# Nanobody substitutions against a cyclophilin TM1367-like protein

A tryptophan on one of the target's strands, touched by both CDR1 and CDR3 of the starting nanobody, is the landmark of this site. The target is a cyclophilin TM1367-like domain-containing protein from Hyphomicrobiales. All structures and outcomes here are computed predictions, untested by experiment.

Target sequence: MSTTVRITIGDTAIDAVCRDTPTARAVVEACPFTAEANVWGEEVFFSAPIDAGDEADQKQVVEPGEIAYWVQGGAIAIGFGPTPASTGDEIRLVAPTNIWADAVGDVRALKAAKAGDPVRVEAV

Starting nanobody: QVQLVESGGGLVQAGGSLRLSCAASGATSSIVLTTWFRQAPGKEREFVAAVTWKDGVTTYLPSVKGRFTISRDNAKNTVYLQMSSLKPEDTAVYYCGGLAGRRFLYNVLRGYWGQGTQVTVSS

The predicted pose of the binder on its target:
């Protein structure tokens, strides 16, 4: 049975269906938690209070809808389009990340998010 | 606290090279990421390059990839930006920042940048 996590950033909510990964389990265990949004091009990221290690299948270039965790930065990242590091339309994060969930719906809704917006993450 | 100080800017001819330094002091063991940004007159500040401190992953602005190299010297707690094949378009004030623990060492919206270091590339 898969677990869904709701990530609310400002007025925008994204439901994320967890993959079967150590990072996903750690995120679910930490729920609910709050954070403050940061923006980097078409990417929103925020701190997560979890302790997860590097997974073997990390990605730096992600597909739309993949929800990432940057281990060294302790941050969940959601790319919805090009970042300052991107070539073309790729979604390139600053470092390789664990992919732990897949968004339900269109992550382009996060274009409305601004640096400093409140973030809430909760299991549903 | 971590403090970062930029140096190494100057005037250089197109095609030339410069090495910028970002020296860290204070609680340097907490540093996770060091980032270079630049700002040209009348333009927004833009990301140039980043390096993660533990595993050395580098990420670049595409227009500088292959010309600029970011690196870290562990013994000196210093991050370098080696700039080669410089173009007049690279003229800007260069700033360093990054992430220490969970606190960002810069805030573009709040203007927490230091003095930076001027790079001027003449044609």
């Amino acid at each position: 049975m898969s677990t869904t996590v709701r990530i609310t950033i400002g007025d925008t909510a994204i439901d994320a269906v967890c993959r079967d990964t150590p990072t996903a389990r750690a995120v679910v265990e930490a729920c609910p938690f709050t954070a403050e949004a940061n923006v980097w091009g078409e990417e929103v990221f925020f701190s997560a209070p979890i302790d997860a290690g590097d997974e073997a299948d990390q990605k730096q270039v992600v597909e739309p809808g993949e929800i990432a965790y940057w281990v060294q930065g302790g941050a969940i990242a959601i790319g919805f389009g090009p970042t300052p590091a991107s070539t073309g339309d790729e979604i390139r994060l600053v470092a390789p990340t664990n992919i732990w969930a897949d968004a339900v719906g269109d992550v382009r809704a996060l274009k409305a998010a601004k640096a400093g917006d409140p973030v809430r993450v909760e299991a549903v | 606290q971590v403090q970062l100080v930029e140096s190494g800017g100057g005037l250089v001819q197109a095609g030339g090279s410069l090495r910028l330094s970002c020296a860290a002091s204070g609680a340097t063991s907490s540093i996770v990421l060091t980032t270079w940004f630049r700002q040209a007159p009348g333009k927004e500040r833009e990301f140039v390059a980043a390096v993660t401190w533990k595993d050395g992953v580098t990420t670049y602005l595409p227009s500088v990839k292959g010309r600029f190299t970011i690196s870290r010297d562990n013994a000196k707690n210093t991050v370098y930006l080696q700039m080669s094949s410089l173009k007049p378009e690279d003229t800007a004030v260069y700033y360093c920042g990054g992430l220490a623990g969970r606190r960002f060492l810069y805030n573009v919206l709040r203007g927490y940048w230091g003095q930076g270091t001027q790079v001027t590339v003449s044609s």

Numbering is sequential along each chain and follows no antibody scheme. Initially, binder V32, L33 and L99 lie against that tryptophan, target W70. Binder T59 hydrogen-bonds to target Q60 and the V94 backbone, while framework F47 rests on target W40 and P84.

## Y106→I

The binder bearing Y106→I is predicted to perform about like the running best, here the starting design, and the substitution is not kept. Neither side chain at this CDR3 position holds a steady target contact, which probably explains the indifference.

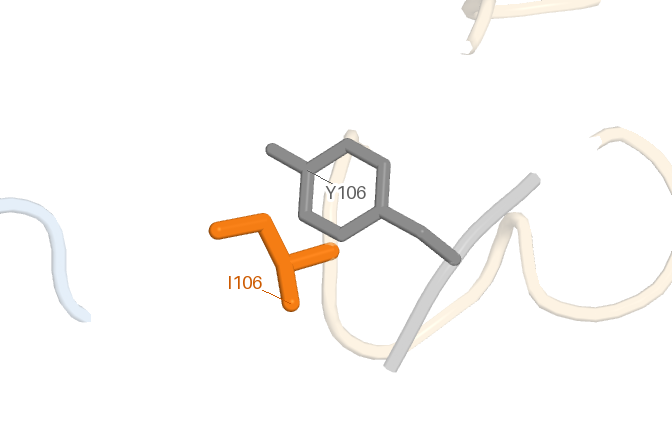
Y106→I, with the old side chain gray and the new one orange; target residues, blue in close-ups, are too distant to appear. These views use one predicted model apiece and draw its polar contacts as dashes; some don't hold up in repeat predictions, and the text doesn't count them.

## T52→A/K54→I

Put simply, T52→A/K54→I makes the modelled binder stick far less tightly. Both CDR2 residues originally graze target Q72, and T52 also brushes target A95. The variant cannot be placed reliably on the target, and such light contacts do not explain so large a loss.

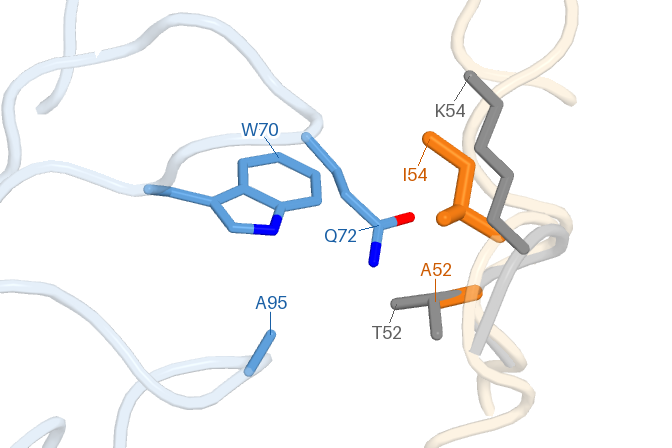
T52→A/K54→I overlaid on the earlier pose, near target W70, Q72 and A95.

## L33→Y/K54→Y/L99→P/R102→N

What L33→Y/K54→Y/L99→P/R102→N does is sharply reduce predicted binding. Beforehand, both leucines touch target W70, and binder R102 hydrogen-bonds to the backbone of target A48 and G74. Afterwards, no dependable binding arrangement emerges. Proline may distort CDR3 and asparagine may lack arginine's reach, but no single substitution can be blamed.

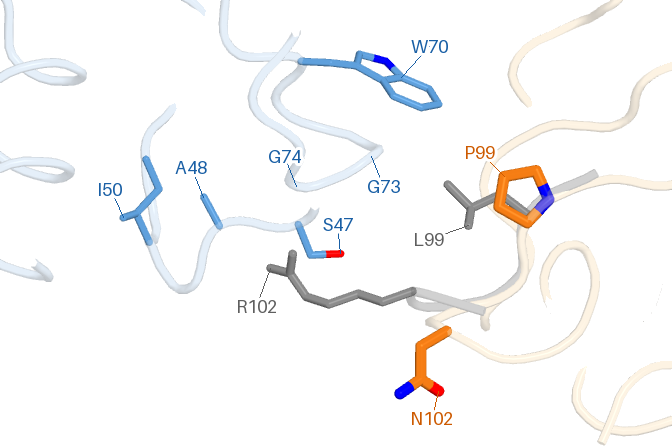
R102→N and L99→P overlaid on the earlier pose, near target A48, W70, G73 and G74.

## L33→D/T59→K

Benchmarked against the running best, the L33→D/T59→K variant ranks far lower for predicted binding. Its placement is uncertain. Aspartate puts a charge where binder L33 meets hydrophobic target W70 and V94, and lysine replaces the short threonine that bonds to target Q60 and V94. Either change could be costly.

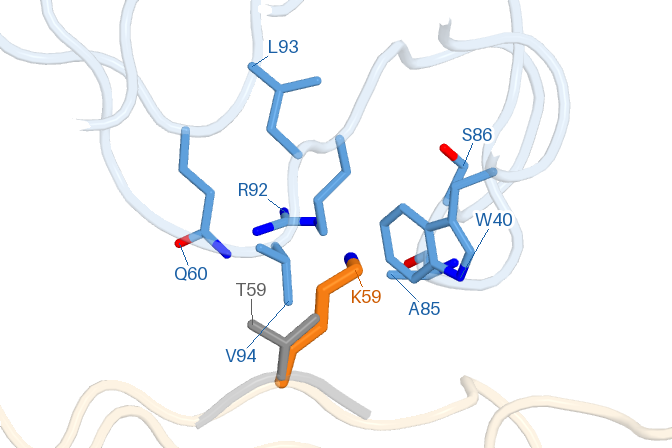
T59→K overlaid on the earlier pose, near target W40, Q60, R92 and V94.

## V57→Y

The binder bearing V57→Y outperforms the running best in the predictions and replaces it. Valine at this CDR2 position reaches only target P96. Tyrosine lies against target Q60, A95 and P96 and hydrogen-bonds to Q60. A broad ring with a polar tip appears to suit this partly polar patch.

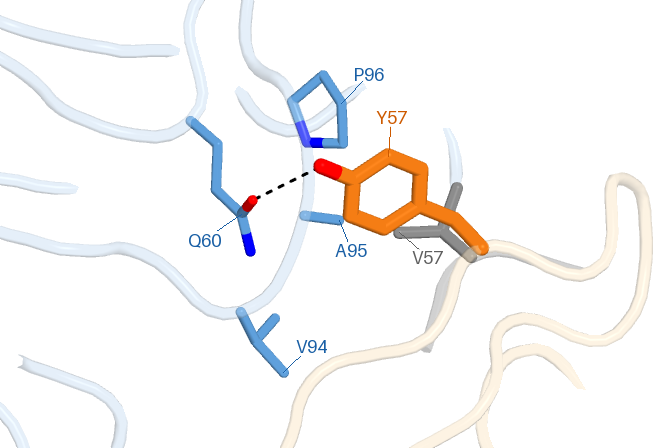
V57→Y beside target Q60, V94, A95 and P96.

## Y57→K

Put simply, Y57→K is expected to make this binder stick far less tightly. The tyrosine's fit against target Q60, A95 and P96 gives way to an uncertain complex. A flexible, charged lysine probably cannot supply the packing that tyrosine, or even valine, provides.

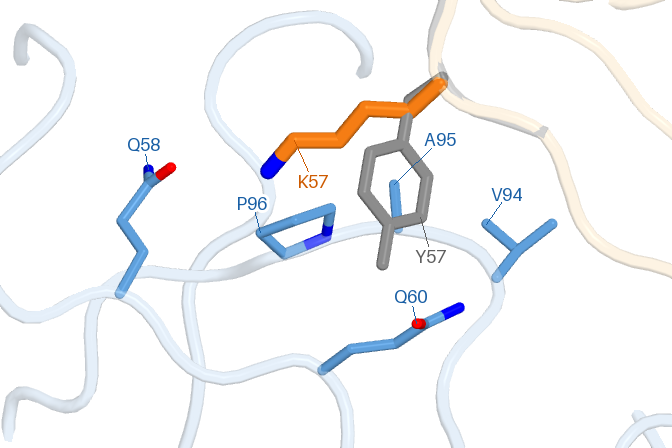
Y57→K overlaid on the earlier pose, near target Q58, Q60, A95 and P96.

## G111→W

What G111→W does is boost predicted binding, and it joins Y57 in the running best. Glycine at this CDR3 position has no lasting contact, whereas tryptophan rests on target W40, plausibly burying more nonpolar surface.

The binder also shifts. Its V32 gains target G73 and its F37 gains target P84, while its T59 and P62 stop packing against target V94 and A85, respectively. Binder D55 loses its hydrogen bond to target Q72 and now sits near the like-charged target D54.

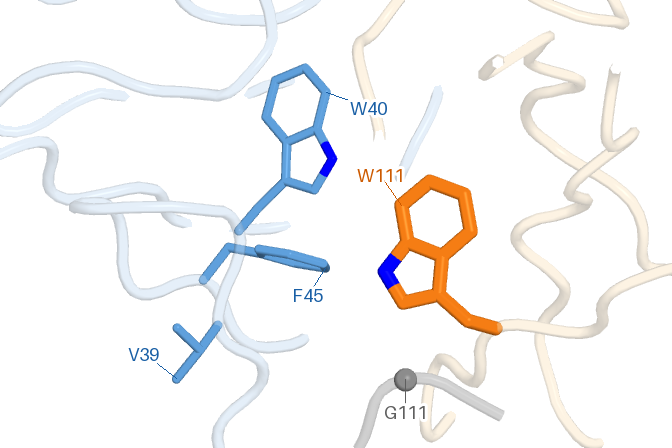
G111→W near target V39, W40 and F45, with the old binder overlaid on the new pose.

## Y57→N/N107→Y

Against the running best, the Y57→N/N107→Y variant ranks far lower for computed binding. Binder N57 only skims target V94, A95 and P96 and lacks tyrosine's hydrogen bond to Q60. In CDR3, position 107 trades a glancing contact with target S47 for packing against P49. Losing the ring at 57 is the likelier cause, though this step does not isolate it.

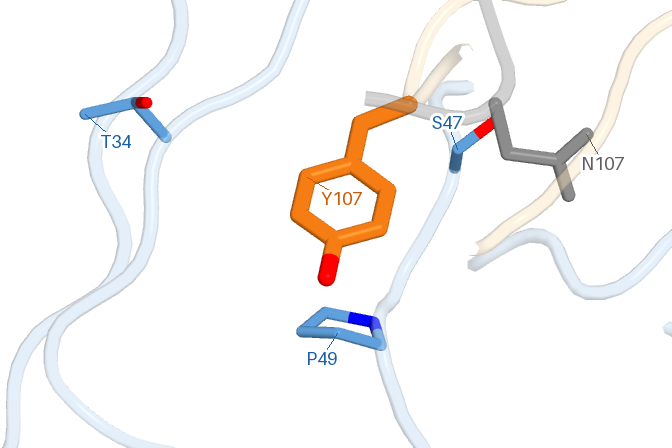
N107→Y beside target T34, S47 and P49.

## Y57→A/L99→F

The binder bearing Y57→A/L99→F is predicted to underperform the running best by a wide margin. No reliable complex results. Alanine removes the ring and hydroxyl that engage target Q60, and phenylalanine may crowd the space where binder L99 now meets target F45 and W70.

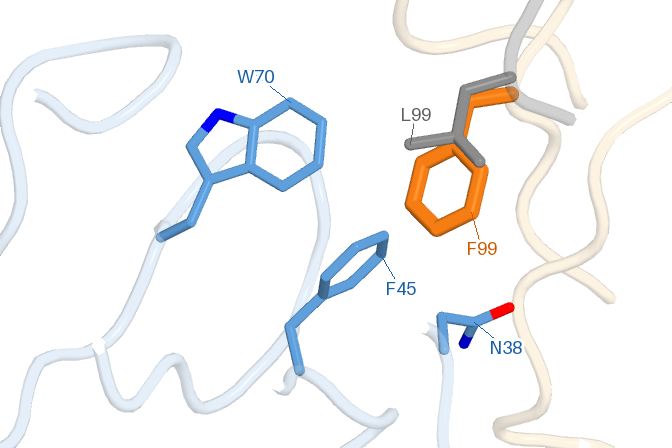
L99→F beside target N38, F45 and W70.

## L109→F

Put simply, L109→F leaves the modelled binder sticking about as before, so the running best keeps leucine. This CDR3 leucine touches target F45, and its backbone hydrogen-bonds to target N38. Phenylalanine spreads over target F45, F46, S47 and A75 but lacks that bond, and binder V32 gains contact with target W70. The gains and the loss may cancel.

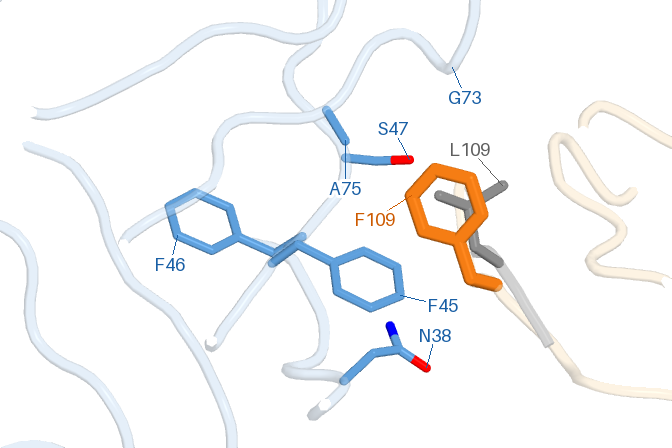
L109→F among target N38, F45, F46, S47 and A75.

## L99→H/L109→M

What L99→H/L109→M does is reduce predicted binding. Histidine keeps contact with target W70 but loses F45, while methionine touches target F45 and A75 without the backbone bond to N38. The binder shifts, regaining the bond from its D55 to target Q72 but lifting its F37 off target P84. Polar histidine may suit the aromatic patch less than leucine, though these effects cannot be separated.

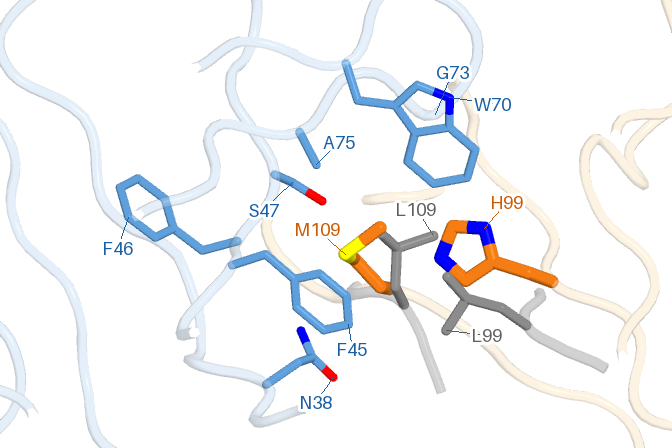
L99→H/L109→M near target N38, F45, W70 and A75.

## D55→N/G101→R

Benchmarked against the running best, the D55→N/G101→R variant ranks higher for predicted binding, and both substitutions carry forward. In CDR2, asparagine stays against target Q72 while removing the negative charge near target D54. In CDR3, arginine replaces a glycine with no steady contact and hydrogen-bonds to target S47 and the backbone of G73 and G74. Relieved repulsion, new bonds or both could account for the gain.

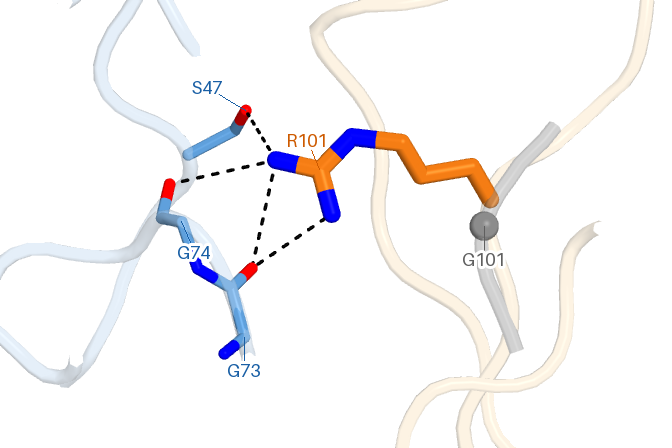
G101→R beside target S47, G73 and G74.

## V32→H/T52→I

The binder bearing V32→H/T52→I performs much like the running best in the predictions and is not kept. In CDR1, histidine retains valine's contacts with target W70 and G73 and adds a hydrogen bond to the Q72 backbone. Isoleucine firms up threonine's faint contacts with target W70, Q72 and A95. The contacts do not explain why this brings no benefit.

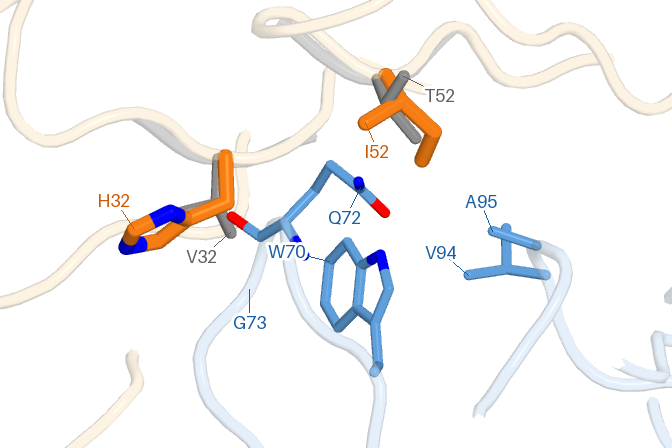
V32→H/T52→I near target W70, Q72, G73 and A95.

## N107→Y/R110→Y

Put simply, N107→Y/R110→Y is expected to leave the binder sticking about as before, and the running best stands. Binder position 107 exchanges a bond to the target T34 backbone and contact with A35 for packing against P49. Position 110 gives up a salt bridge with target E36 and finds no steady replacement, so that bridge appears dispensable here. Tolerance of Y107 also suggests that Y57→N drives the earlier loss.

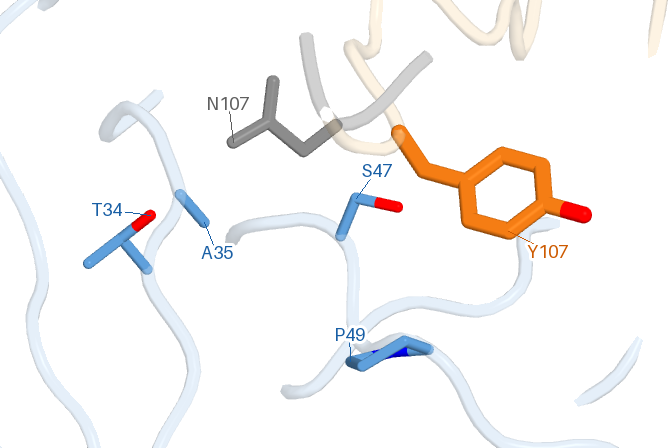
N107→Y beside target T34, A35, S47 and P49.

## T52→V/Y106→I/N107→I/L109→F

What T52→V/Y106→I/N107→I/L109→F does is boost predicted binding, and the whole set enters the running best. Binder V52 settles against target W70 and Q72, which threonine only grazes. Binder I106 takes up target A35, while I107 leaves target T34 and A35 for S47. Binder F109 covers target F45, F46, S47 and A75, this time keeping the backbone bond to N38.

Broader nonpolar packing plausibly outweighs the lost hydrogen bonds, including that from binder R101 to target G74. Y106→I and L109→F are each neutral alone in earlier designs, and no single substitution can take the credit.

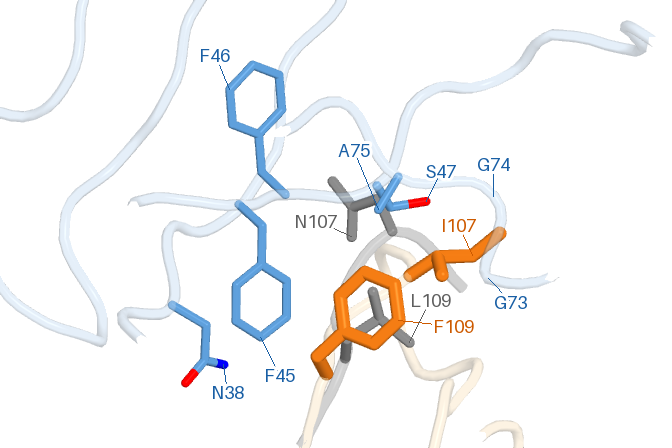
L109→F and N107→I near target N38, F45, F46, S47 and A75.

## F109→V

Against the running best, the F109→V variant ranks lower for computed binding, so phenylalanine stays. Valine keeps the backbone bond to target N38 and contact with F45 and S47, but no longer reaches F46 or A75. It is probably too small for this patch, and a new bond from binder R101 to the target A48 backbone does not make up the difference.

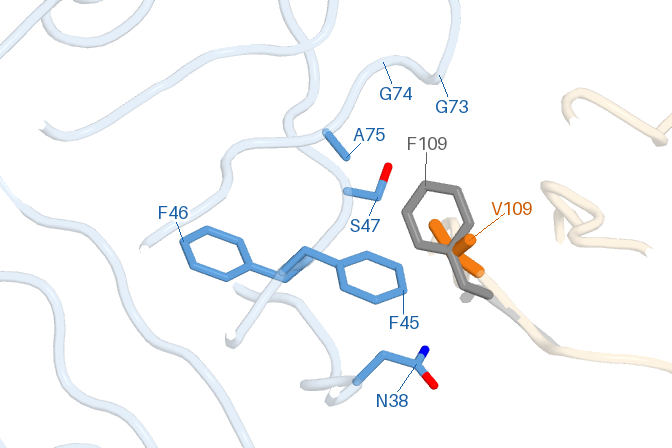
F109→V among target N38, F45, F46, S47 and A75.

## T52→V/D55→N/V57→Y/G101→R/Y106→I/N107→I/L109→F/G111→W

The overall best carries these substitutions. It ranks far above the starting design for predicted binding, and its interface is modelled with confidence.

Final nanobody: QVQLVESGGGLVQAGGSLRLSCAASGATSSIVLTTWFRQAPGKEREFVAAVVWKNGYTTYLPSVKGRFTISRDNAKNTVYLQMSSLKPEDTAVYYCGGLARRRFLIIVFRWYWGQGTQVTVSS

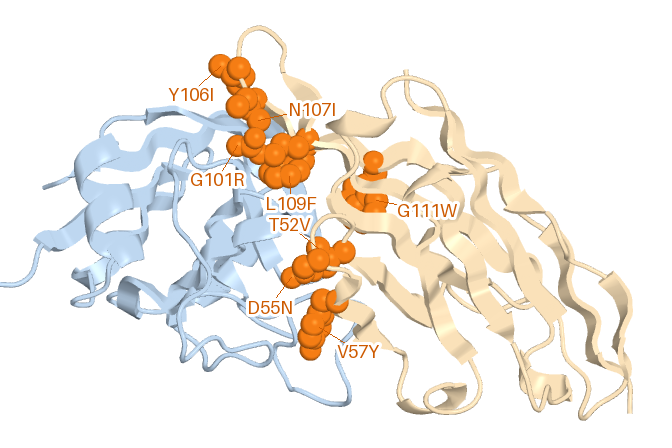
The whole final complex, with the target pale blue, the binder pale orange and side chains that differ from the start as orange spheres.

## What this target wants from a binder

The predictions favor aromatic side chains at binder positions 57 and 111: tyrosine against target Q60, A95 and P96, and tryptophan against target W40. Each helps as a lone substitution. At binder 109, beside target F45, they favor phenylalanine over valine, although phenylalanine alone only matches leucine.

Around target W70, the favored design places aliphatic V32, V52 and L99, and it retains L33 and T59 by target V94. Support for neutral N55, hydrogen-bonding R101 and nonpolar V52, I106 and I107 in the binder comes only from combined substitutions.

The predictions argue against lysine at binder 57 and a side chain as small as valine at 109. Less certainly, because the substitutions come in groups, they also disfavor small residues at 57, charges at 33 and 59, the T52→A/K54→I pair, and replacing L99 with proline, phenylalanine or histidine.